User: The target is bacterial thioredoxin.

Target sequence: MVITCPSCQAKNAVEAGKLDKEPVCGKCQAKLPMPDAPVELGDSDFDKIVKESKLPVLVDFWAPWCGPCRMMSPILENMAKKYAGKLLVAKLNTDDNPQTPASFGIRGIPTMILFRGGQEASRQVGAVPEAMLEKMVGVA

Starting minibinder sequence: DYRAFREEYYRIVEEYFKNGGKLTPEIKRRYEEVVKRFREYLKRVKGSKRRKEARRMDNSMTSMFEAITQ

Co-folded model of the target and the binder:
């Protein structure tokens, strides 16, 4: 994943499995922040990020034509900020990345899947308020 | 017409979220009515592009229905 250094604006490639190692900017050595916004995933990087992450990964499977999916966006943004360092929030556009949703048997969207240790732990089919999603994830 | 169904469906979902995600009898009734009318529309829709769009909306509504009736 790519993290922009807040001190020098350099872009840094950081492995999801190394987020807990307090990575530093390769250019200026400033401490890089934990992600506080949903990260974009695709068919090419989904397995790597989900399997390498030391944090639980909440993935939102969505599409641009889906109105309820768009209602989840501010909820996911808030959760990503609120639980930075405790939860990795990600989004995958199913129109652009059809292979991953097919492999998880996703028939309808939005679908949010929680991954722990690279394995599906639970899923929520359909849009729900933040409190219900927080309960599914087990953040407190 | 498809656009009218879509707009009504989005309003019902929006009201559900404004109501704290609580399924009132009024929201449930409106939702069930829209789904029923949309599925009748889906039986009549012609053209592969329009059918694809309608099926995508049906899948979204099915997902939402499962969520709100849990």
């Amino acid at each position: 994943m790519v993290i922009t250094c807040p001190s020098c604006q350099a872009k840094n490639a950081v492995e999801a499995g190394k987020l807990d190692k307090e990575p530093v900017c390769g250019k200026c050595q400033a401490k890089l922040p934990m992600p506080d916004a949903p990260v974009e995933l695709g068919d090419s990087d989904f397995d790597k990020i989900v399997k390498e992450s030391k944090l639980p990964v909440l993935v939102d499977f969505w599409a641009p034509w889906c109105g309820p999916c768009r209602m989840m966006s501010p909820i996911l943004e808030n959760m990503a900020k609120k639980y930075a360092g405790k939860l990795l929030v990600a989004k995958l556009n199913t129109d652009d990345n059809p292979q991953t949703p097919a492999s998880f048997g996703i028939r309808g969207i939005p679908t949010m899947i929680l991954f722990r240790g690279g394995q599906e732990a639970s899923r929520q089919v359909g849009a729900v308020p933040e409190a219900m999603l927080e309960k599914m994830v087990g953040v407190a | 017409d498809y656009r009218a169904f879509r707009e009504e469906y989005y309003r019902i979902v929006e009201e559900y979220f404004k109501n704290g995600g609580k399924l009132t009898p009024e929201i449930k009734r409106r939702y069930e009515e829209v789904v029923k009318r949309f599925r009748e529309y889906l039986k009549r829709v012609k053209g592969s592009k329009r059918r694809k769009e309608a099926r995508r909306m049906d899948n979204s509504m099915t997902s939402m229905f499962e969520a709100i009736t849990q």

Advisor: All structures and binding effects here are computed predictions, not experimental measurements.

User: Does binding rise after the binder mutations S60N and S63A? Neither helix 3 serine has reliable contacts, since the starting binder cannot be placed with confidence.

Advisor: Yes, predicted binding rises, and this candidate becomes the running best. Asn60 rests against target Trp65 and hydrogen-bonds to the backbone of target Ile109, while Ala63 meets target Arg107. Asparagine's longer reach may anchor the helix, though either mutation could contribute.

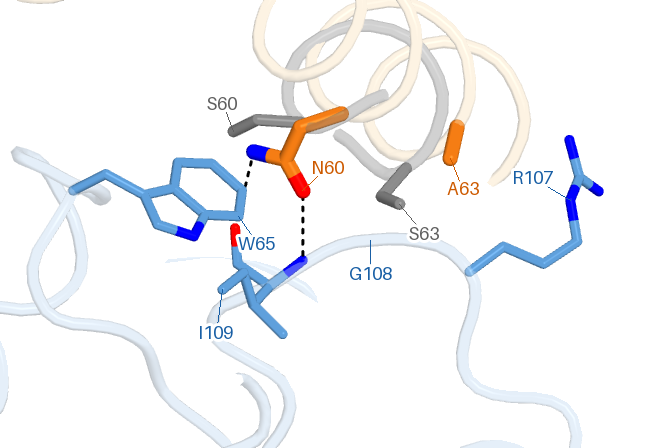
S60N and S63A near target Trp65, Arg107 and Ile109, with the old binder laid onto the new pose, old side chains gray, new ones orange and target residues blue. Dashes in these pictures mark polar contacts in a single prediction; a bond that most other predictions lack is treated as absent in the text.

User: Is the effect of R56Y and E66R positive, negative, or null? Binder Arg56 lies against target Trp65, and binder Glu66 forms a salt bridge with target Arg107.

Advisor: Strongly negative in the prediction, so both are dropped. No dependable pose remains. Reversing the charge at binder position 66 could turn attraction into repulsion, and tyrosine may substitute poorly for arginine against the tryptophan ring.

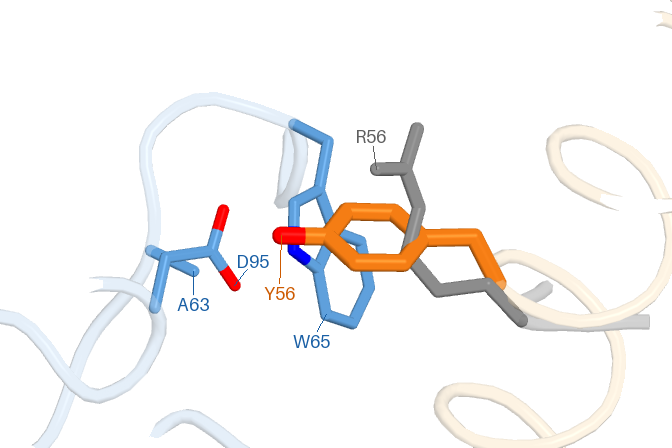
R56Y laid onto the earlier pose, near target Trp65 and Asp95.

User: Which way do N60E and E66A shift affinity? They replace the binder's hydrogen-bonding partner for target Ile109 and its salt-bridge partner for target Arg107.

Advisor: Downward; affinity likely drops sharply, and the running best stands. The binder's placement becomes uncertain. A charged glutamate side chain cannot donate a hydrogen bond as asparagine can, and alanine cannot form a salt bridge, so either loss may matter.

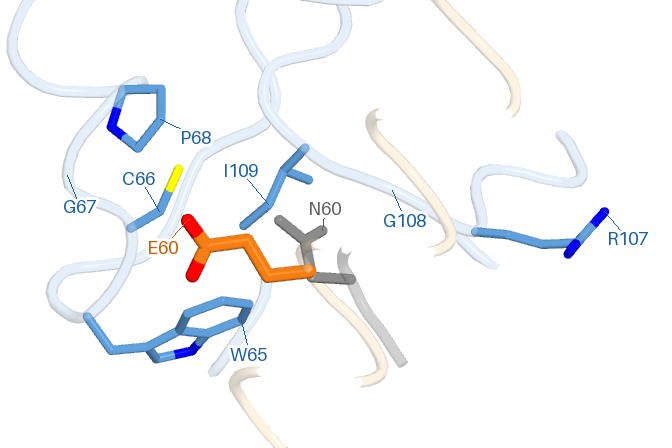
N60E laid onto the earlier pose, near target Trp65, Gly108 and Ile109.

User: Classify R56Y with A63V: enhancing, neutral, or detrimental? The current residues touch target Trp65 and Arg107, respectively.

Advisor: Detrimental, by a large predicted margin, and neither is kept. There is no trustworthy pose to inspect. R56Y is shared with an earlier candidate that loses its pose, which casts suspicion on it without isolating it.

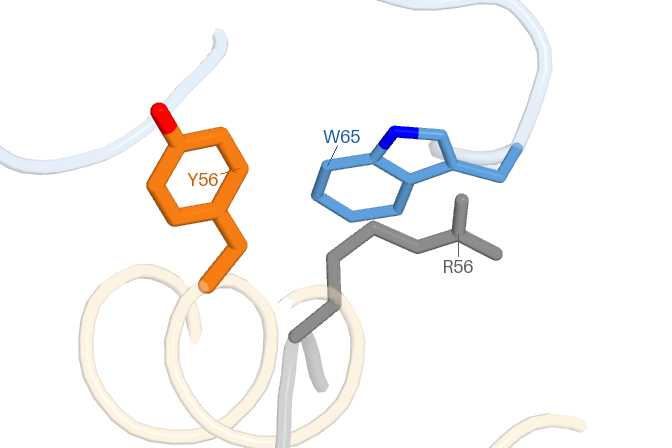
R56Y beside target Trp65.

User: Do E14L and F17M, in helix 1, improve complementarity? Binder Glu14 grazes target Met71, while binder Phe17 covers target Met71, Ile75, Ala127, Val128 and Pro129.

Advisor: Yes, modelled binding improves greatly, making this the running best. Leu14 still only brushes target Met71, and Met17 touches target Met71, Ala127 and Val128. Binder Tyr10 trades its contact with target Pro68 and hydrogen bond to the target Gly67 backbone for contact with Met71, while binder Asn60 gains packing against target Gly108 and Ile109. Flexible methionine and one less charge may let the binder settle better on this hydrophobic patch.

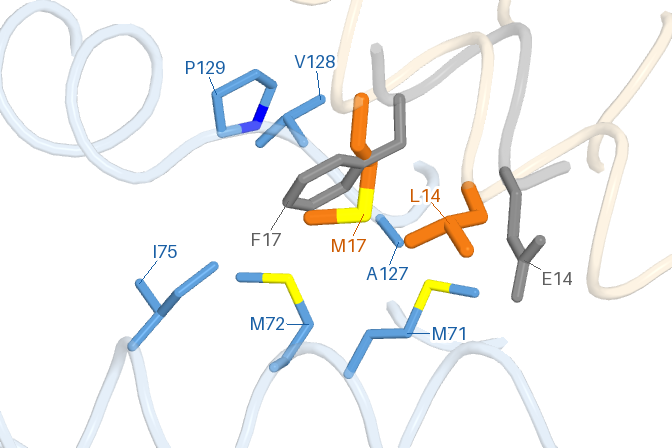
F17M and E14L near target Met71, Ile75, Ala127 and Val128.

User: So if I introduce Y10D and V35I, does binding go down? Binder Tyr10 touches target Gly67 and Met71; binder Val35, in helix 2, has no persistent target contact.

Advisor: No, it is predicted to go up, and both mutations carry forward. Asp10 keeps only the contact with target Met71, and Ile35 stays off the interface. The contacts do not explain the gain; less bulk at position 10 or better packing within the binder might.

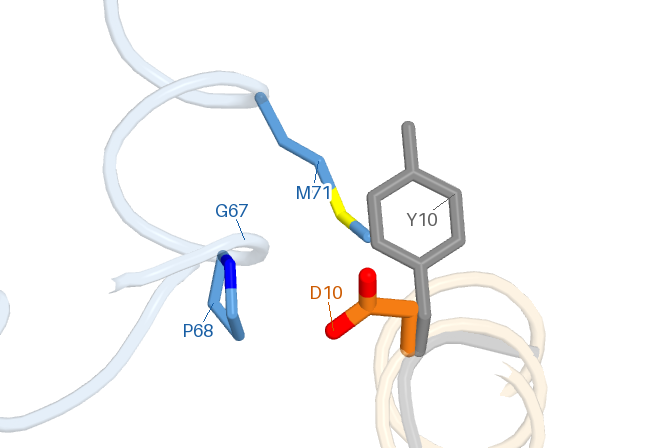
Y10D near target Gly67, Pro68 and Met71.

User: Determine whether binding rises after D10L and M17Y. Both current residues touch target Met71, and binder Met17 also meets target Ala127 and Val128.

Advisor: No, computed binding falls steeply, so the running best stays. Leu10 adds target Pro68, and Tyr17 adds target Ile75 and Pro129. Wider contact need not mean better fit: tyrosine restores the earlier phenylalanine's footprint, and a rigid ring may sit less comfortably here than methionine.

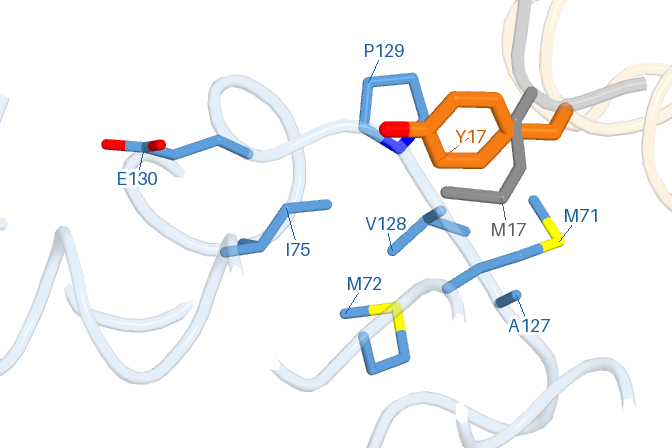
M17Y near target Met71, Ile75, Val128 and Pro129.

User: Is the effect of D10E and R56E positive, negative, or null? Binder Asp10 sits against target Met71, and binder Arg56 against target Trp65.

Advisor: Negative, with a large predicted loss, and neither is retained. Glu10 touches target Gly67 and Met71 and forms a salt bridge with target Arg70, but Glu56 loses steady contact. Removing arginine from the tryptophan, whose ring attracts cations, may outweigh the new bridge.

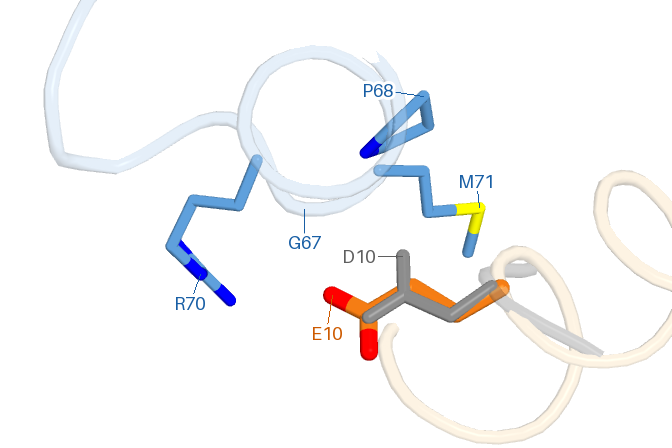
D10E near target Gly67, Arg70 and Met71.

User: Predict the direction in which R6Q and A63K shift affinity. Binder Arg6 is near the similarly charged target Arg70, and binder Ala63 touches target Arg107.

Advisor: Neither direction; affinity is likely about unchanged, as is the running best. Gln6 skims target Trp65, while Lys63 lies against target Arg107, bringing positive charges together. Relieving one repulsion while creating another may cancel out, and neither mutation is kept.

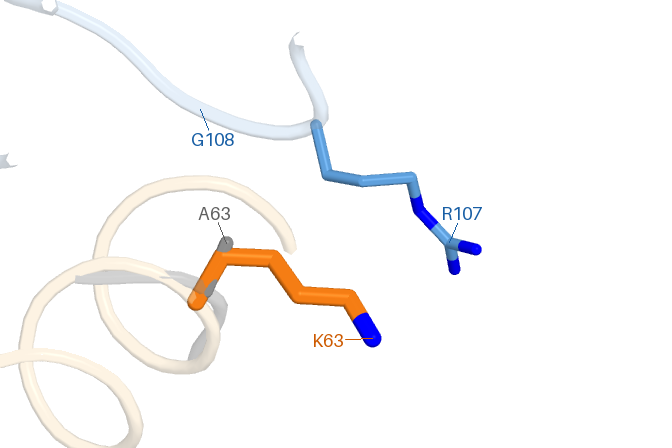
A63K beside target Arg107 and Gly108.

User: Are R56N and A67V enhancing, neutral, or detrimental? Binder Arg56 contacts target Trp65, and binder Ala67, late in helix 3, contacts target Val125.

Advisor: Strongly detrimental to predicted affinity, so both are set aside. Each new residue keeps the same partner, leaving the loss unexplained by contacts. Asparagine may cover the ring less well, or valine may crowd a space suited to alanine.

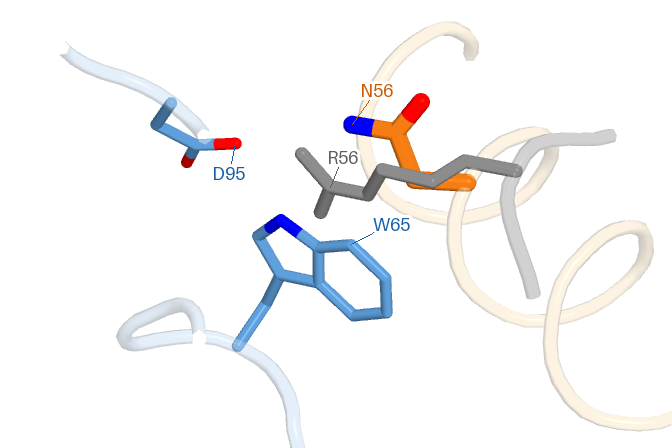
R56N near target Trp65 and Asp95.

User: Do M17F and M64K improve complementarity? Binder Met17 meets target Met71, Ala127 and Val128; binder Met64, in helix 3, meets target Gly108, Ile109 and Val125.

Advisor: No, modelled binding worsens greatly, and the running best holds. This candidate has no reliable placement. Phe17 is compatible with a defined pose in an earlier design, so putting lysine's charge against a largely nonpolar surface seems the likelier problem.

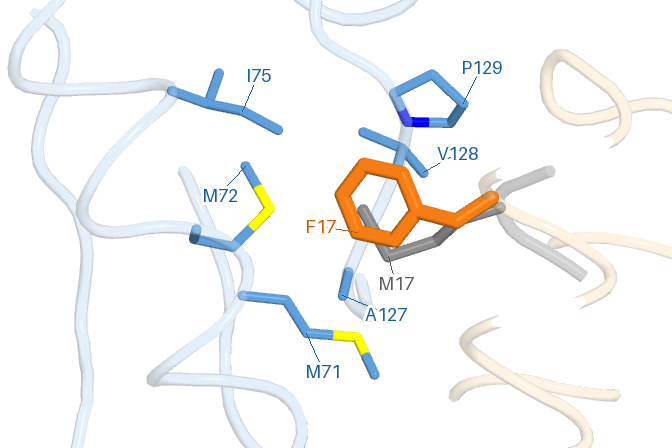
M17F near target Met71, Ile75, Ala127 and Val128.

User: So if I introduce Y9F and A63I, does binding go down? Binder Tyr9, in helix 1, rests on target Pro68, and binder Ala63 on target Arg107.

Advisor: No, predicted binding goes up, and this becomes the running best. Phe9 stays on target Pro68, while Ile63 reaches both target Arg107 and Gly108. Binder Asn59 gains a hydrogen bond to the target Arg107 backbone, and binder Met64 exchanges target Val125 for Gly126. Isoleucine may seat the helix more snugly along the loop, although removing the tyrosine hydroxyl could also help.

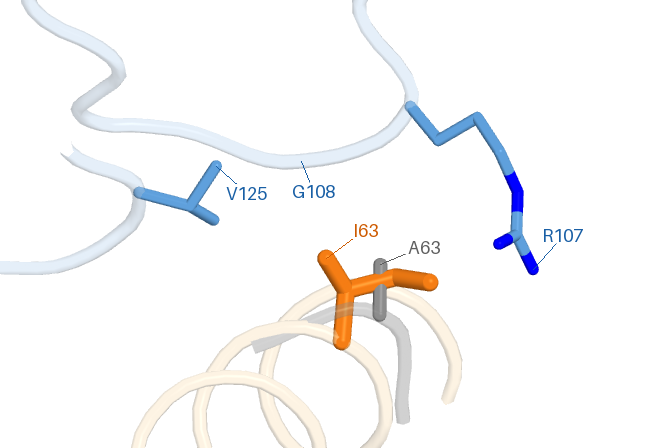
A63I near target Arg107, Gly108 and Val125.

User: Determine whether binding rises after I63V and M64D. Binder Ile63 touches target Arg107 and Gly108; binder Met64 touches target Gly108, Ile109 and Gly126.

Advisor: No, it is expected to fall, and neither carries forward. Val63 keeps both partners, but Asp64 only grazes target Val125 and Gly126. Binder Glu66 regains its salt bridge with target Arg107, and binder Arg6 leaves target Arg70, yet the lost methionine packing probably costs more.

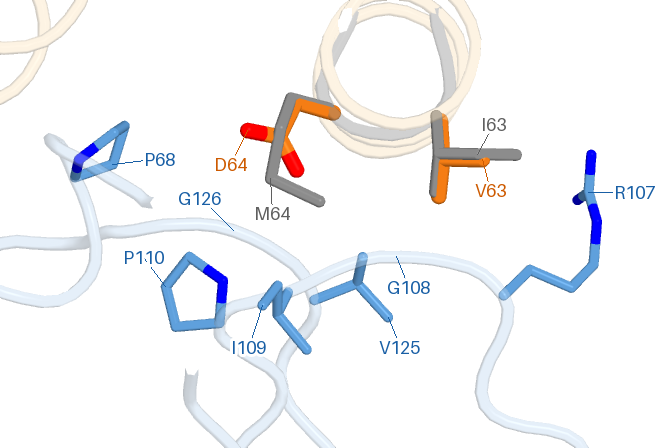
M64D and I63V near target Arg107, Gly108, Ile109, Val125 and Gly126.

User: Is the effect of D10P and N59D positive, negative, or null? Binder Asp10 contacts target Met71, and binder Asn59 bonds to the target Arg107 backbone.

Advisor: Negative; computed affinity drops substantially, and both are discarded. Pro10 touches target Gly67 instead, and Asp59 has no stable partner. Binder Arg6 again moves away from target Arg70. Proline may distort helix 1, while aspartate lacks the amide that probably donates the hydrogen bond.

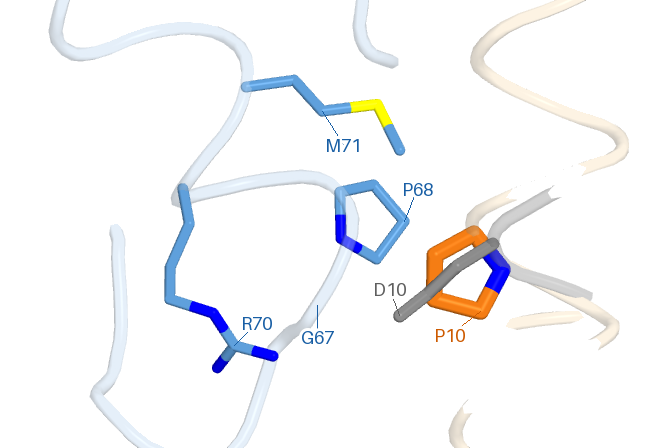
D10P near target Gly67, Arg70 and Met71.

User: Which way does affinity move with N59D and M64Q? The current residues supply that same backbone bond and the packing against target Gly108, Ile109 and Gly126.

Advisor: Downward; affinity likely drops a long way, leaving the running best in place. Asp59 again disengages. Gln64 touches target Gly126 and hydrogen-bonds to the target Ala127 backbone, which apparently cannot repay the lost packing and the lost bond at position 59.

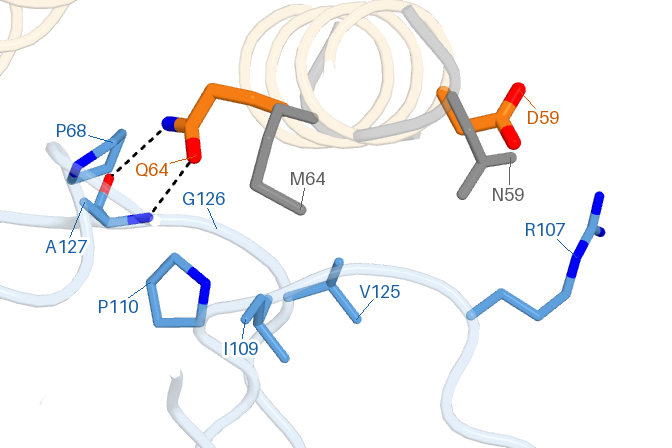
M64Q and N59D near target Arg107, Ile109, Gly126 and Ala127.

User: Classify F9W with N60Y: enhancing, neutral, or detrimental? Binder Phe9 sits on target Pro68; binder Asn60 touches target Trp65 and Ile109, bonding to the latter's backbone.

Advisor: Severely detrimental in the prediction, so neither stays. Trp9 scarcely reaches target Pro68, while Tyr60 preserves asparagine's contacts. Binder Met64 picks up target Val125, but binder Arg56, Asn59 and Ile63 lose their links to target Trp65, Arg107 and Gly108, respectively. The larger rings may push neighbouring residues out of position.

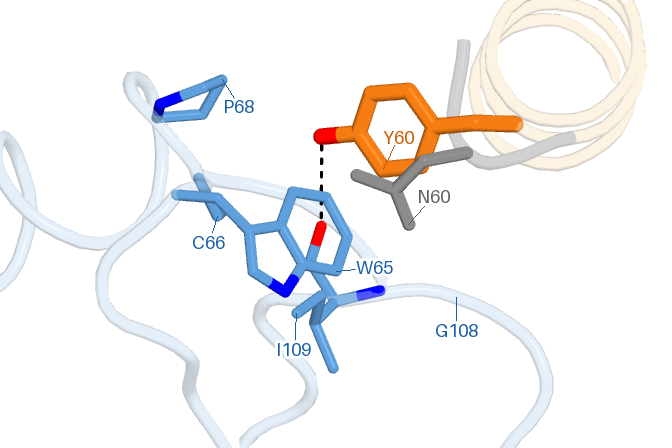
N60Y near target Trp65, Pro68 and Ile109.

User: Do K36D and M64Q improve complementarity? Binder Lys36, in helix 2, has no lasting target contact, while binder Met64 covers target Gly108, Ile109 and Gly126.

Advisor: No, predicted binding worsens, and the running best remains. Asp36 stays off the interface, and binder Arg6 parts from target Arg70. Gln64 again touches target Gly126 and bonds to the target Ala127 backbone. This suggests methionine's packing is worth more than that bond, though K36D could act indirectly.

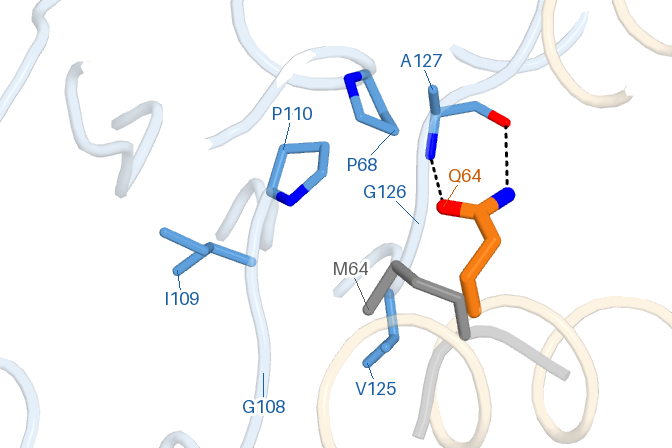
M64Q near target Gly108, Ile109, Gly126 and Ala127.

User: So if I introduce D10W and V13F, does binding go down? Binder Asp10 touches target Met71, and binder Val13, a helical turn along, touches target Pro68 and Met71.

Advisor: Yes, modelled binding drops heavily, and neither is adopted. No convincing pose emerges, so contacts cannot show why. Two bulky rings may leave helix 1 too little room against the target.

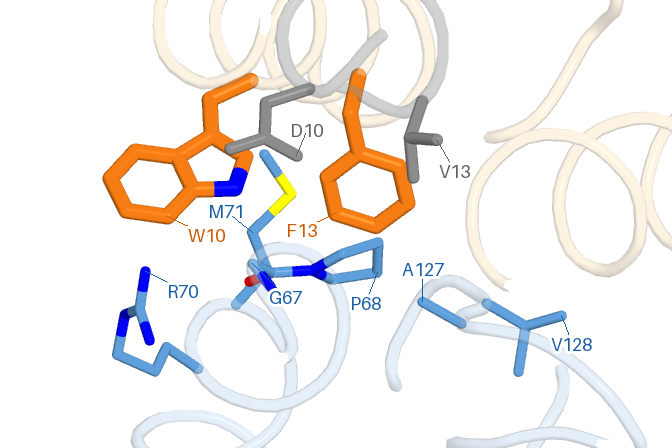
D10W and V13F near target Gly67, Pro68 and Met71.

User: Which design is best overall, and what does this target want from a binder?

Advisor: The best carries Y9F, Y10D, E14L, F17M, V35I, S60N and S63I. It has a confidently modelled interface and far better predicted binding than the start.

Its sequence: DYRAFREEFDRIVLEYMKNGGKLTPEIKRRYEEVIKRFREYLKRVKGSKRRKEARRMDNNMTIMFEAITQ

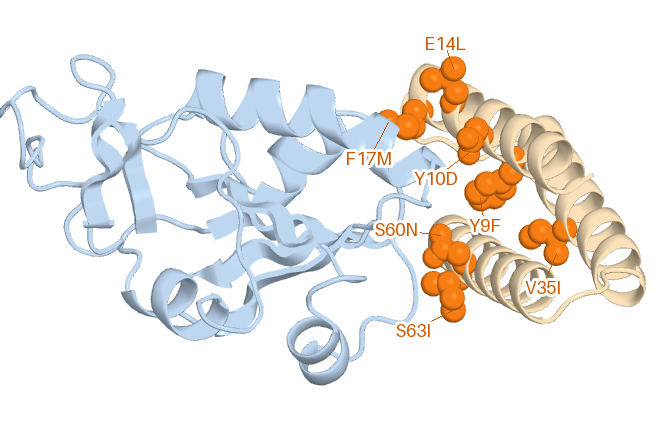
The final complex, with the target pale blue, the binder pale orange and side chains that differ from the start as orange spheres.

The predictions favor an interface carried by binder helices 1 and 3. On helix 1, they favor moderately sized nonpolar side chains: Phe9 and Val13 against target Pro68, and Val13, Leu14 and flexible Met17 around target Met71, with Met17 extending to target Ala127 and Val128. Compact Asp10 sits alongside.

On helix 3, they favor Arg56 against target Trp65, and the small amides of Asn59 and Asn60 bonding to the backbone of target Arg107 and Ile109. Hydrophobic Ile63 and Met64 cover the loop around target Gly108, and small Ala67 meets target Val125. The binder's Glu66 salt bridge is absent from the best design, so it appears dispensable.

They disfavor replacing binder Arg56 or either asparagine, putting charged or polar residues at 64 or proline at 10, and placing bulky rings at 10, 13, 17 or 60. Because the mutations come in pairs, each single-position preference is an inference. Across these candidates, a new salt bridge or hydrogen bond does not rescue predicted binding when packing at binder position 56 or 64 is lost.